# Designing a minibinder for the ribosome maturation factor RimM

How does a small helical protein hold on to a surface that is part grease, part charge and part bare backbone? That is the problem posed by this site on RimM from Slackia. Prolines, a tryptophan and branched hydrocarbon side chains lie beside arginines and an aspartate, and any polar group that a binder covers needs a replacement for the water it loses.

The target sequence is: MSRRWADVAELVATQGLKGRLTVRPVRGLPFLLSEGLRVHFVPPTIDGPREAKVKEATHAGGHDWLVAFSGVKNLDVAEKLVGSHVIVERADLPEGFEEGASYATERIVGFEVEDETKGYVGEIVEVREMPTQYLIVVETEEGEQVLIPFVEDFIVDIDEAEGVIYMDLPAGLVDMSESEEE

The starting binder, 73 residues long, is: PTKKELRKQIYKISDEAEKILGGDINDFEVILSEDDEEELEELLEESDLSEEEKKKLKDLFEQFKELVKEANQ

The binder's first helix lies along the target's loop around P43 and I46. Its second reaches from that loop to the target's N-terminus and strand residues W5, H40 and I87, while its fourth also meets the loop. Each trial alters the working design, the best one so far. All structures and binding effects here are computed, and none is measured.

## 1. L6M and D27E

Does pairing L6M with D27E do anything to predicted binding? In helix 1, L6 rests against the target's I46. In helix 2, D27 touches the target's R3 and hydrogen-bonds to the backbone of R4 and W5.

Yes, it strengthens it, and both substitutions enter the working design. M6 stays on I46, while E27 keeps the backbone bonds and also lies against R4 and W5. The binder's I10 and L32 gain contact with the target's P43 and P44, respectively. Glutamate's extra carbon may allow a snugger fit, but neither substitution can be credited alone.

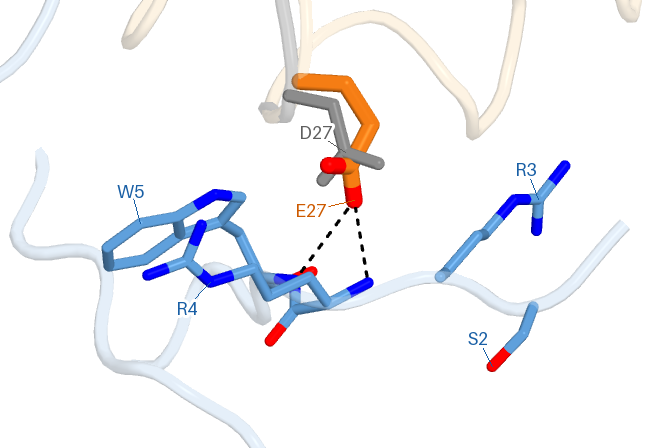
D27E beside the target's S2, R3, R4 and W5, with the old side chain in gray, the new one in orange and target residues in blue. These views use one predicted model apiece and draw its polar contacts as dashes; the text counts only contacts that most of the models share.

## 2. L32I

Is L32I a neutral change? This helix 2 leucine leans on the target's P44.

No, it is predicted to be detrimental, so leucine stays. I32 still touches P44, and the contacts leave the loss unexplained. Isoleucine branches closer to the backbone, which may suit the helix less well.

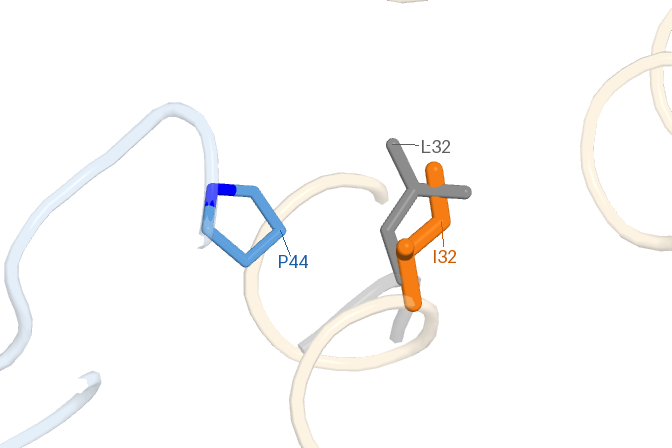
L32I next to the target's P44.

## 3. G23P

Does G23P leave binding intact? G23 sits in the loop before helix 2 and only grazes the target's R3.

Yes, predicted binding is essentially untouched, and glycine remains. P23 nestles against R3 and makes a backbone hydrogen bond to it. The added contact may be offset by the constraint proline places on the loop.

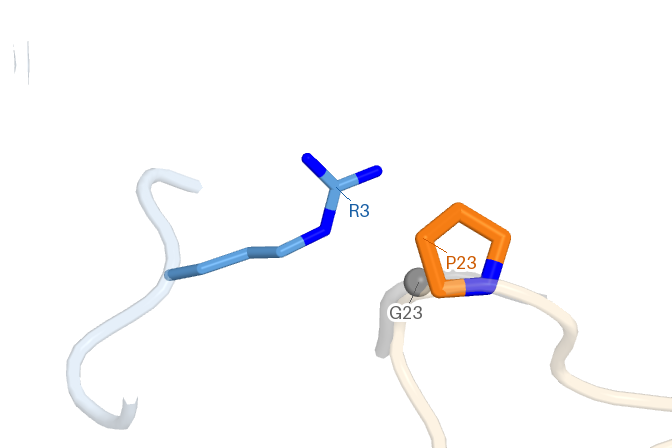
G23P next to the target's R3.

## 4. E27R and S33Q

What affinity change is expected from E27R with S33Q? E27 bonds to the backbone of the target's R4 and W5. Farther along helix 2, S33 touches the target's P44, and its backbone hydrogen-bonds to R50.

A large decrease, and the pair is dropped. The variant has no reliably modelled position on the target. Arginine puts positive charge near the target's R3 and R4, and glutamine may crowd P44, but their effects cannot be separated.

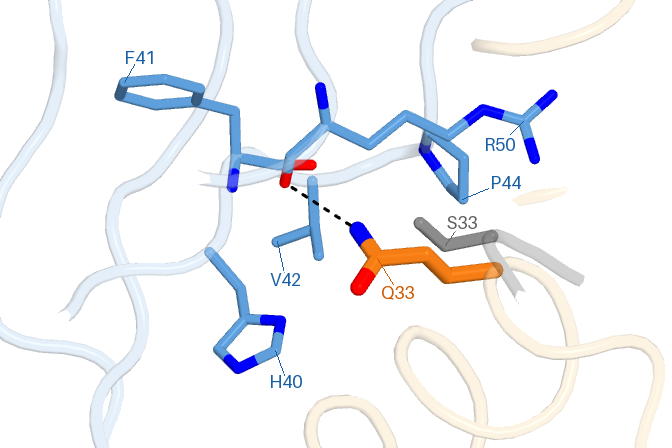
S33Q among the target's H40, F41, V42, P44 and R50.

## 5. R7V and Y11H

Do R7V and Y11H, both in helix 1, affect binding at all? R7 hydrogen-bonds to the backbone of the target's K80 and V82. Y11 covers the target's P43 and bonds to the backbone of G83.

Yes, they sharply weaken predicted binding, and neither is kept. V7 finds no lasting partner, and H11 retains only P43. The binder's E27 also loses its backbone bonds, though it gains another hydrogen bond to the target's W5. The shorter side chains probably cannot reach the target's backbone, but either could be the main cause.

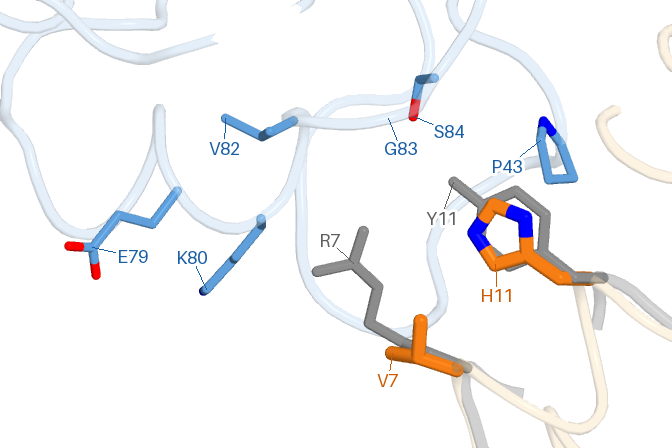
R7V and Y11H with the target's P43, E79, K80, V82, G83 and S84.

## 6. E27N

Is E27N neutral as far as binding goes? The glutamate lies along the target's R4 and W5, bonded to their backbone.

No, it is predicted to be very damaging, so E27 stays. N27 merely brushes the target's S2 and W5, and the binder's D24 loses its salt bridge to R3. A shorter, uncharged amide seems a poor replacement for a carboxylate that can accept hydrogen bonds from backbone NH groups.

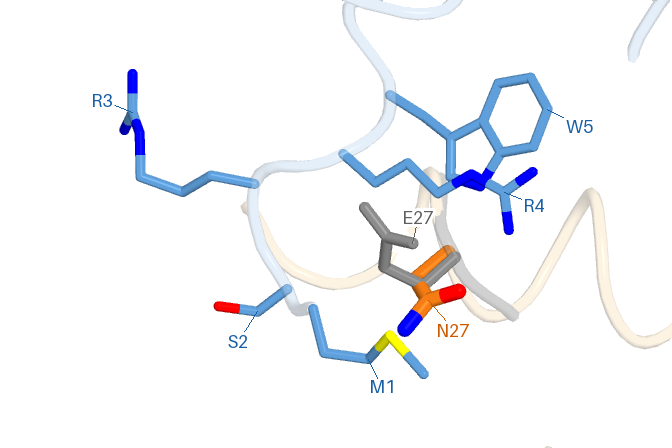
E27N beside the target's M1 through W5.

## 7. V68D

Does binding survive V68D? This helix 4 valine makes only glancing contact with the target's I46 and R50.

Yes, and it is predicted to improve, so D68 joins the working design. The aspartate forms a salt bridge with R50. The gain likely comes from giving that arginine a partner while sacrificing little hydrophobic contact.

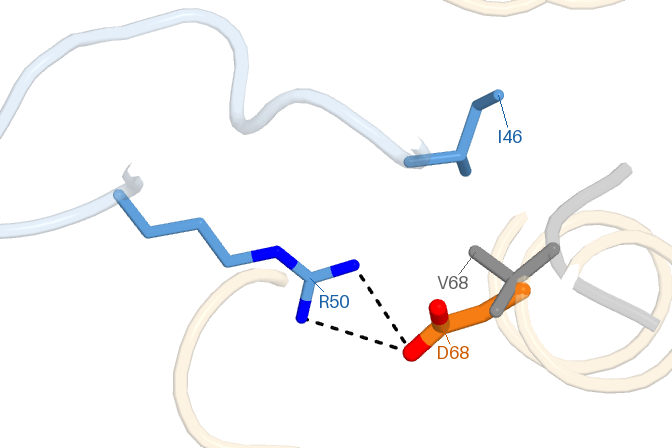
V68D near the target's I46 and R50.

## 8. L43P

What is the expected affinity change for L43P? The binder's L43, in helix 3, has no consistent contact with the target.

A steep drop, so leucine is retained. The new proline touches the target's M1, but the binder's E27 loses R3 and its bonds to the R4 and W5 backbone. Proline lacks the NH that a helix needs, so it may distort the fold and displace the binding face.

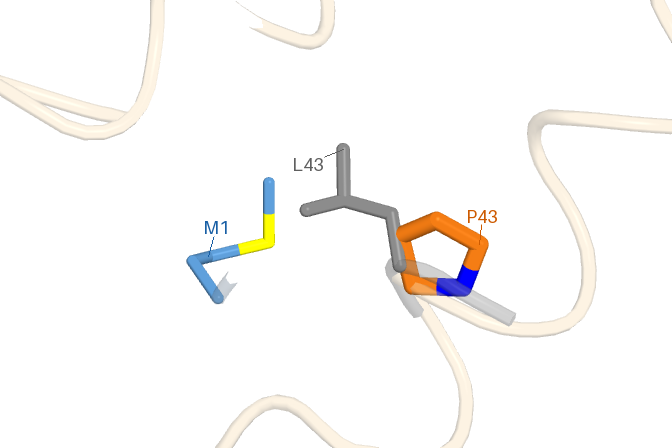
The binder's L43P near the target's M1.

## 9. I10N and E29D

Does combining I10N with E29D do anything to binding? I10, in helix 1, sits against the target's P43 and I46. E29, in helix 2, lies over the target's V42 and P43.

Yes, it greatly weakens predicted binding, and both are discarded. No convincing bound arrangement emerges. Each substitution removes hydrocarbon from a nonpolar patch, which could explain the loss without showing which matters more.

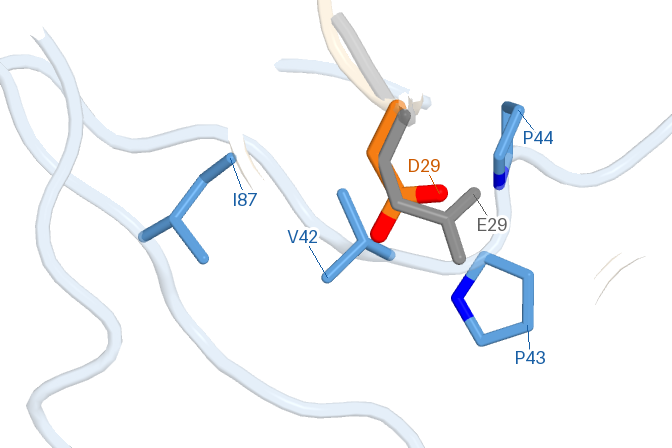
E29D laid onto the earlier design's pose, with the target's V42, P43, P44 and I87.

## 10. I10M

Is I10M a neutral swap? It exchanges the isoleucine that spans the target's P43 and I46 for another hydrophobic residue.

No, the predicted penalty is large, and I10 stays. M10 keeps P43 but trades I46 for T45. Hydrophobicity alone appears insufficient here, where isoleucine's compact, branched shape may fit the loop better than a flexible chain.

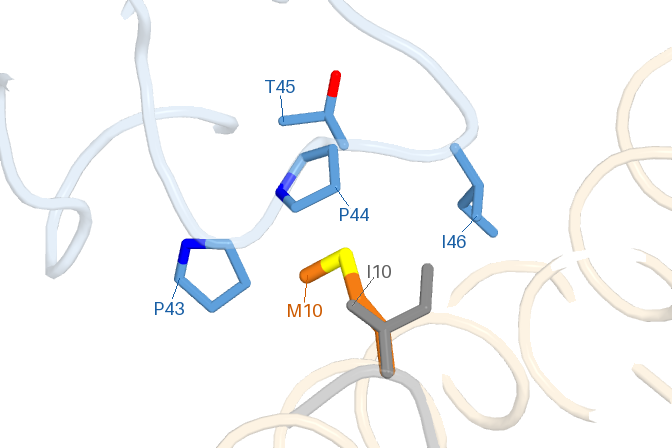
I10M against the target's P43, P44, T45 and I46.

## 11. K3F

Does K3F leave binding intact? Near the start of helix 1, K3 touches the target's I46 and D47.

Yes, predicted binding hardly moves, and lysine remains. F3 touches the same residues. That such different side chains fare alike suggests this edge position depends little on charge.

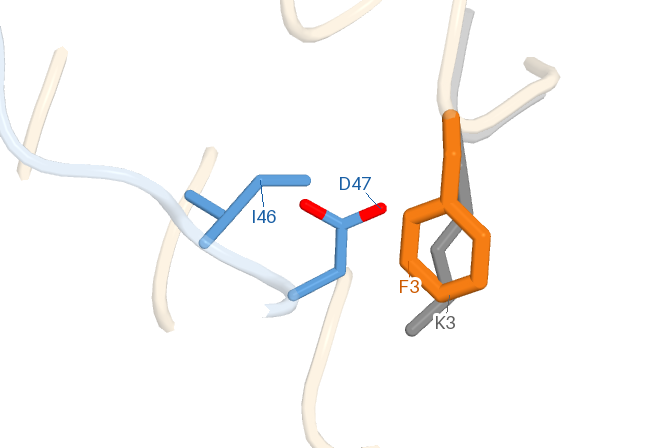
K3F beside the target's I46 and D47.

## 12. E27L

How is affinity expected to change with E27L? The glutamate runs along the target's R3, R4 and W5, bonding to the backbone of the last two.

It falls a long way, so E27 is kept. The variant cannot be placed on the target with any confidence. Leucine offers bulk but no hydrogen bonds, so, as with asparagine, the missing carboxylate is the likely problem.

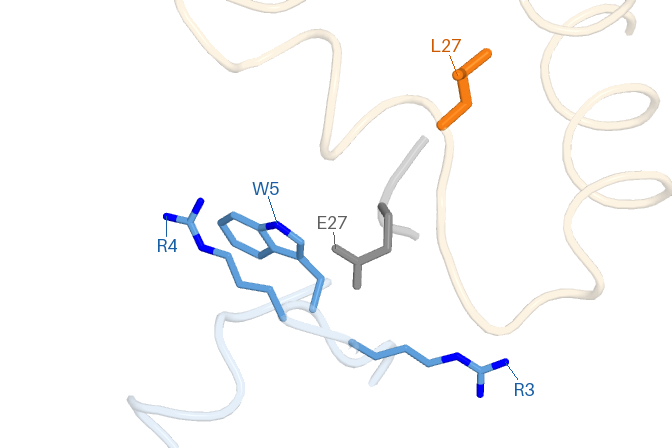
E27L laid onto the earlier design's pose, with the target's R3, R4 and W5.

## 13. I10R

Does I10R affect binding at all? It puts a long, charged side chain where isoleucine meets the target's P43 and I46.

Yes, it severely weakens predicted binding and is not adopted. R10 touches only the target's T45. The binder's L67 picks up I46, but E27 loses R3 and its backbone bonds. Like methionine, arginine seems unable to fill isoleucine's place, and the disturbance reaches across the interface.

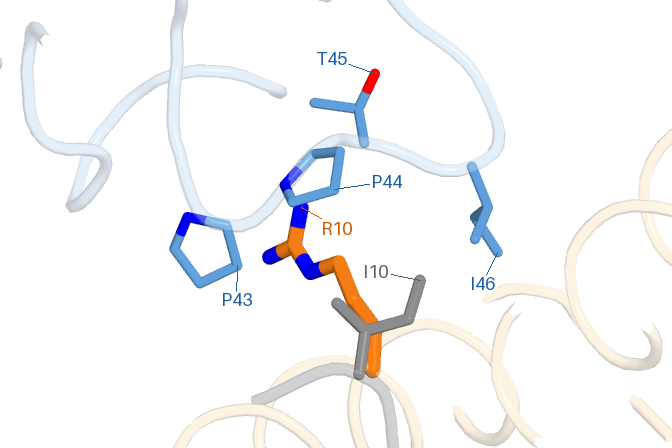
I10R against the target's P43, P44, T45 and I46.

## 14. I10T and D24Q

Are I10T and D24Q neutral together? I10 bridges the target's P43 and I46, while D24, in helix 2, touches the target's M1 and forms a salt bridge with R3.

No, they are predicted to be highly detrimental, and neither is carried forward. The binder shifts, leaving T10 skimming the target's P44 and I46 and Q24 hardly reaching R3. E27 loses its backbone bonds and its contact with W5. Threonine has isoleucine's branching with less hydrocarbon, and glutamine has no charge, so both may contribute.

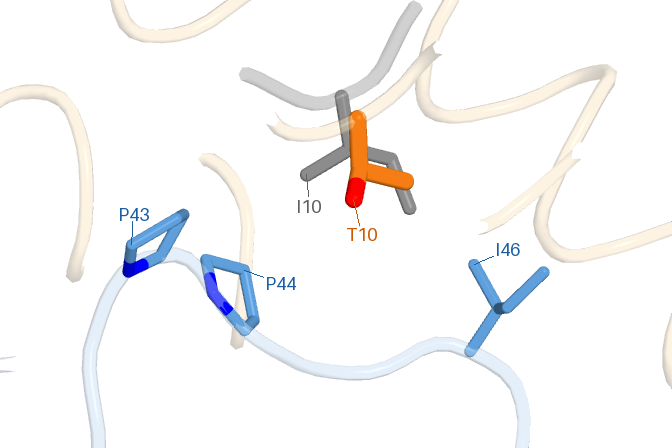
I10T near the target's P43, P44 and I46.

## 15. E27P and F64K

Does binding hold up with E27P and F64K? E27 grips the backbone of the target's R4 and W5, and F64, in helix 4, rests against the target's P44 and R50.

No, predicted binding is badly impaired, and the working design is unchanged. The modelling finds no dependable complex. Proline removes the carboxylate and may strain helix 2, while lysine brings positive charge toward R50. Either could be responsible.

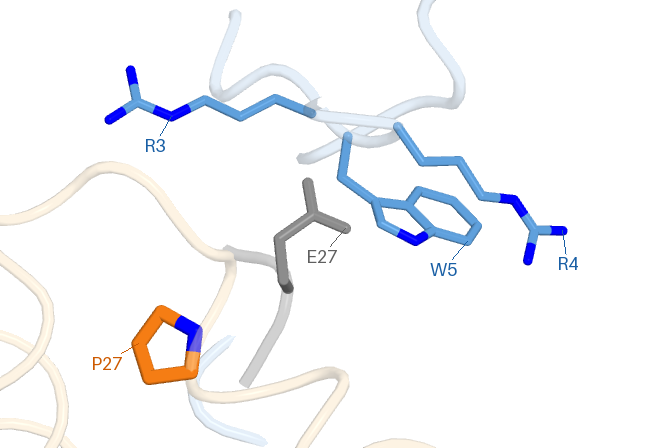
E27P laid onto the earlier design's pose, with the target's R3, R4 and W5.

## 16. V30M

What is the expected affinity change for V30M? This helix 2 valine sits against the target's W5 and I87.

An increase, so M30 enters the working design. Methionine keeps those contacts and reaches the target's H40, probably filling this patch more completely. A close approach between the binder's E34 and the target's E51, both negative, also disappears, which may help.

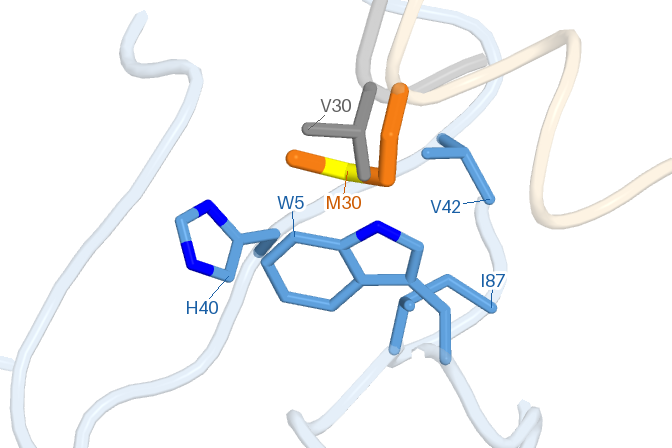
V30M among the target's W5, H40, V42 and I87.

## 17. E29N

Does E29N do anything to binding? The glutamate lies across the target's V42 and P43.

Not really: it is predicted to be neutral, and E29 remains. N29 keeps both contacts. The binder's Y11 gains contact with the target's G83 and a bond to the S84 backbone, and L32 meets P44, all without a net benefit. Neither charge nor length seems essential at position 29, which hints that I10N did most of the damage in trial 9.

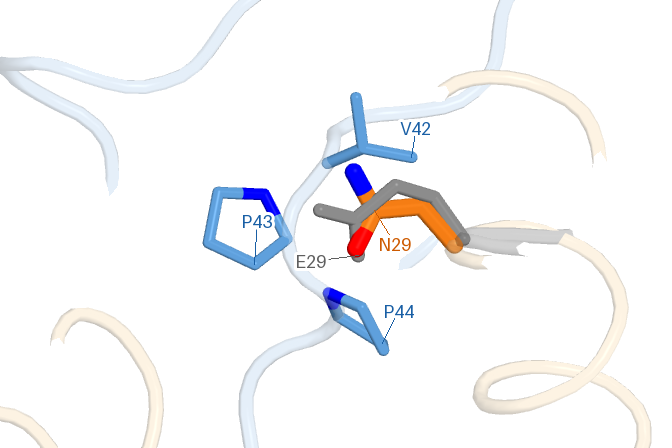
E29N beside the target's V42, P43 and P44.

## What this target wants from a binder

The best design carries L6M, D27E, V30M and V68D, and its predicted binding is far better than the starting binder's, with a confidently modelled interface.

Its sequence is: PTKKEMRKQIYKISDEAEKILGGDINEFEMILSEDDEEELEELLEESDLSEEEKKKLKDLFEQFKELDKEANQ

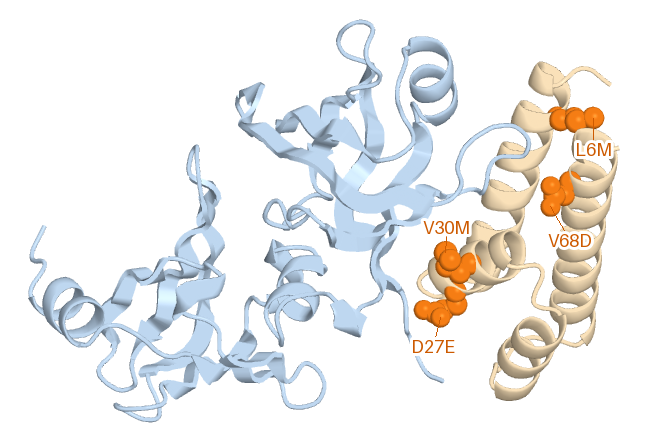
The final complex, with the target in pale blue, the binder in pale orange and side chains that differ from the start as orange spheres.

The predictions favor a carboxylate at binder position 27, bonded to the backbone of the target's R4 and W5, and isoleucine at position 10, fitted against the target's P43 and I46. They also favor methionine at 30, over the target's W5, H40 and I87, and aspartate at 68, paired with its R50. Leucine is preferred to isoleucine at 32.

The binder's R7, Y11, D24, S33 and F64 are sensible to retain, although they were changed only in pairs and their individual worth is uncertain. Positions 3, 23 and 29 tolerate the alternatives tried. The predictions argue against removing the acid at 27, putting long or polar side chains at 10, and placing proline at 43 in helix 3, where even a residue away from the interface can matter.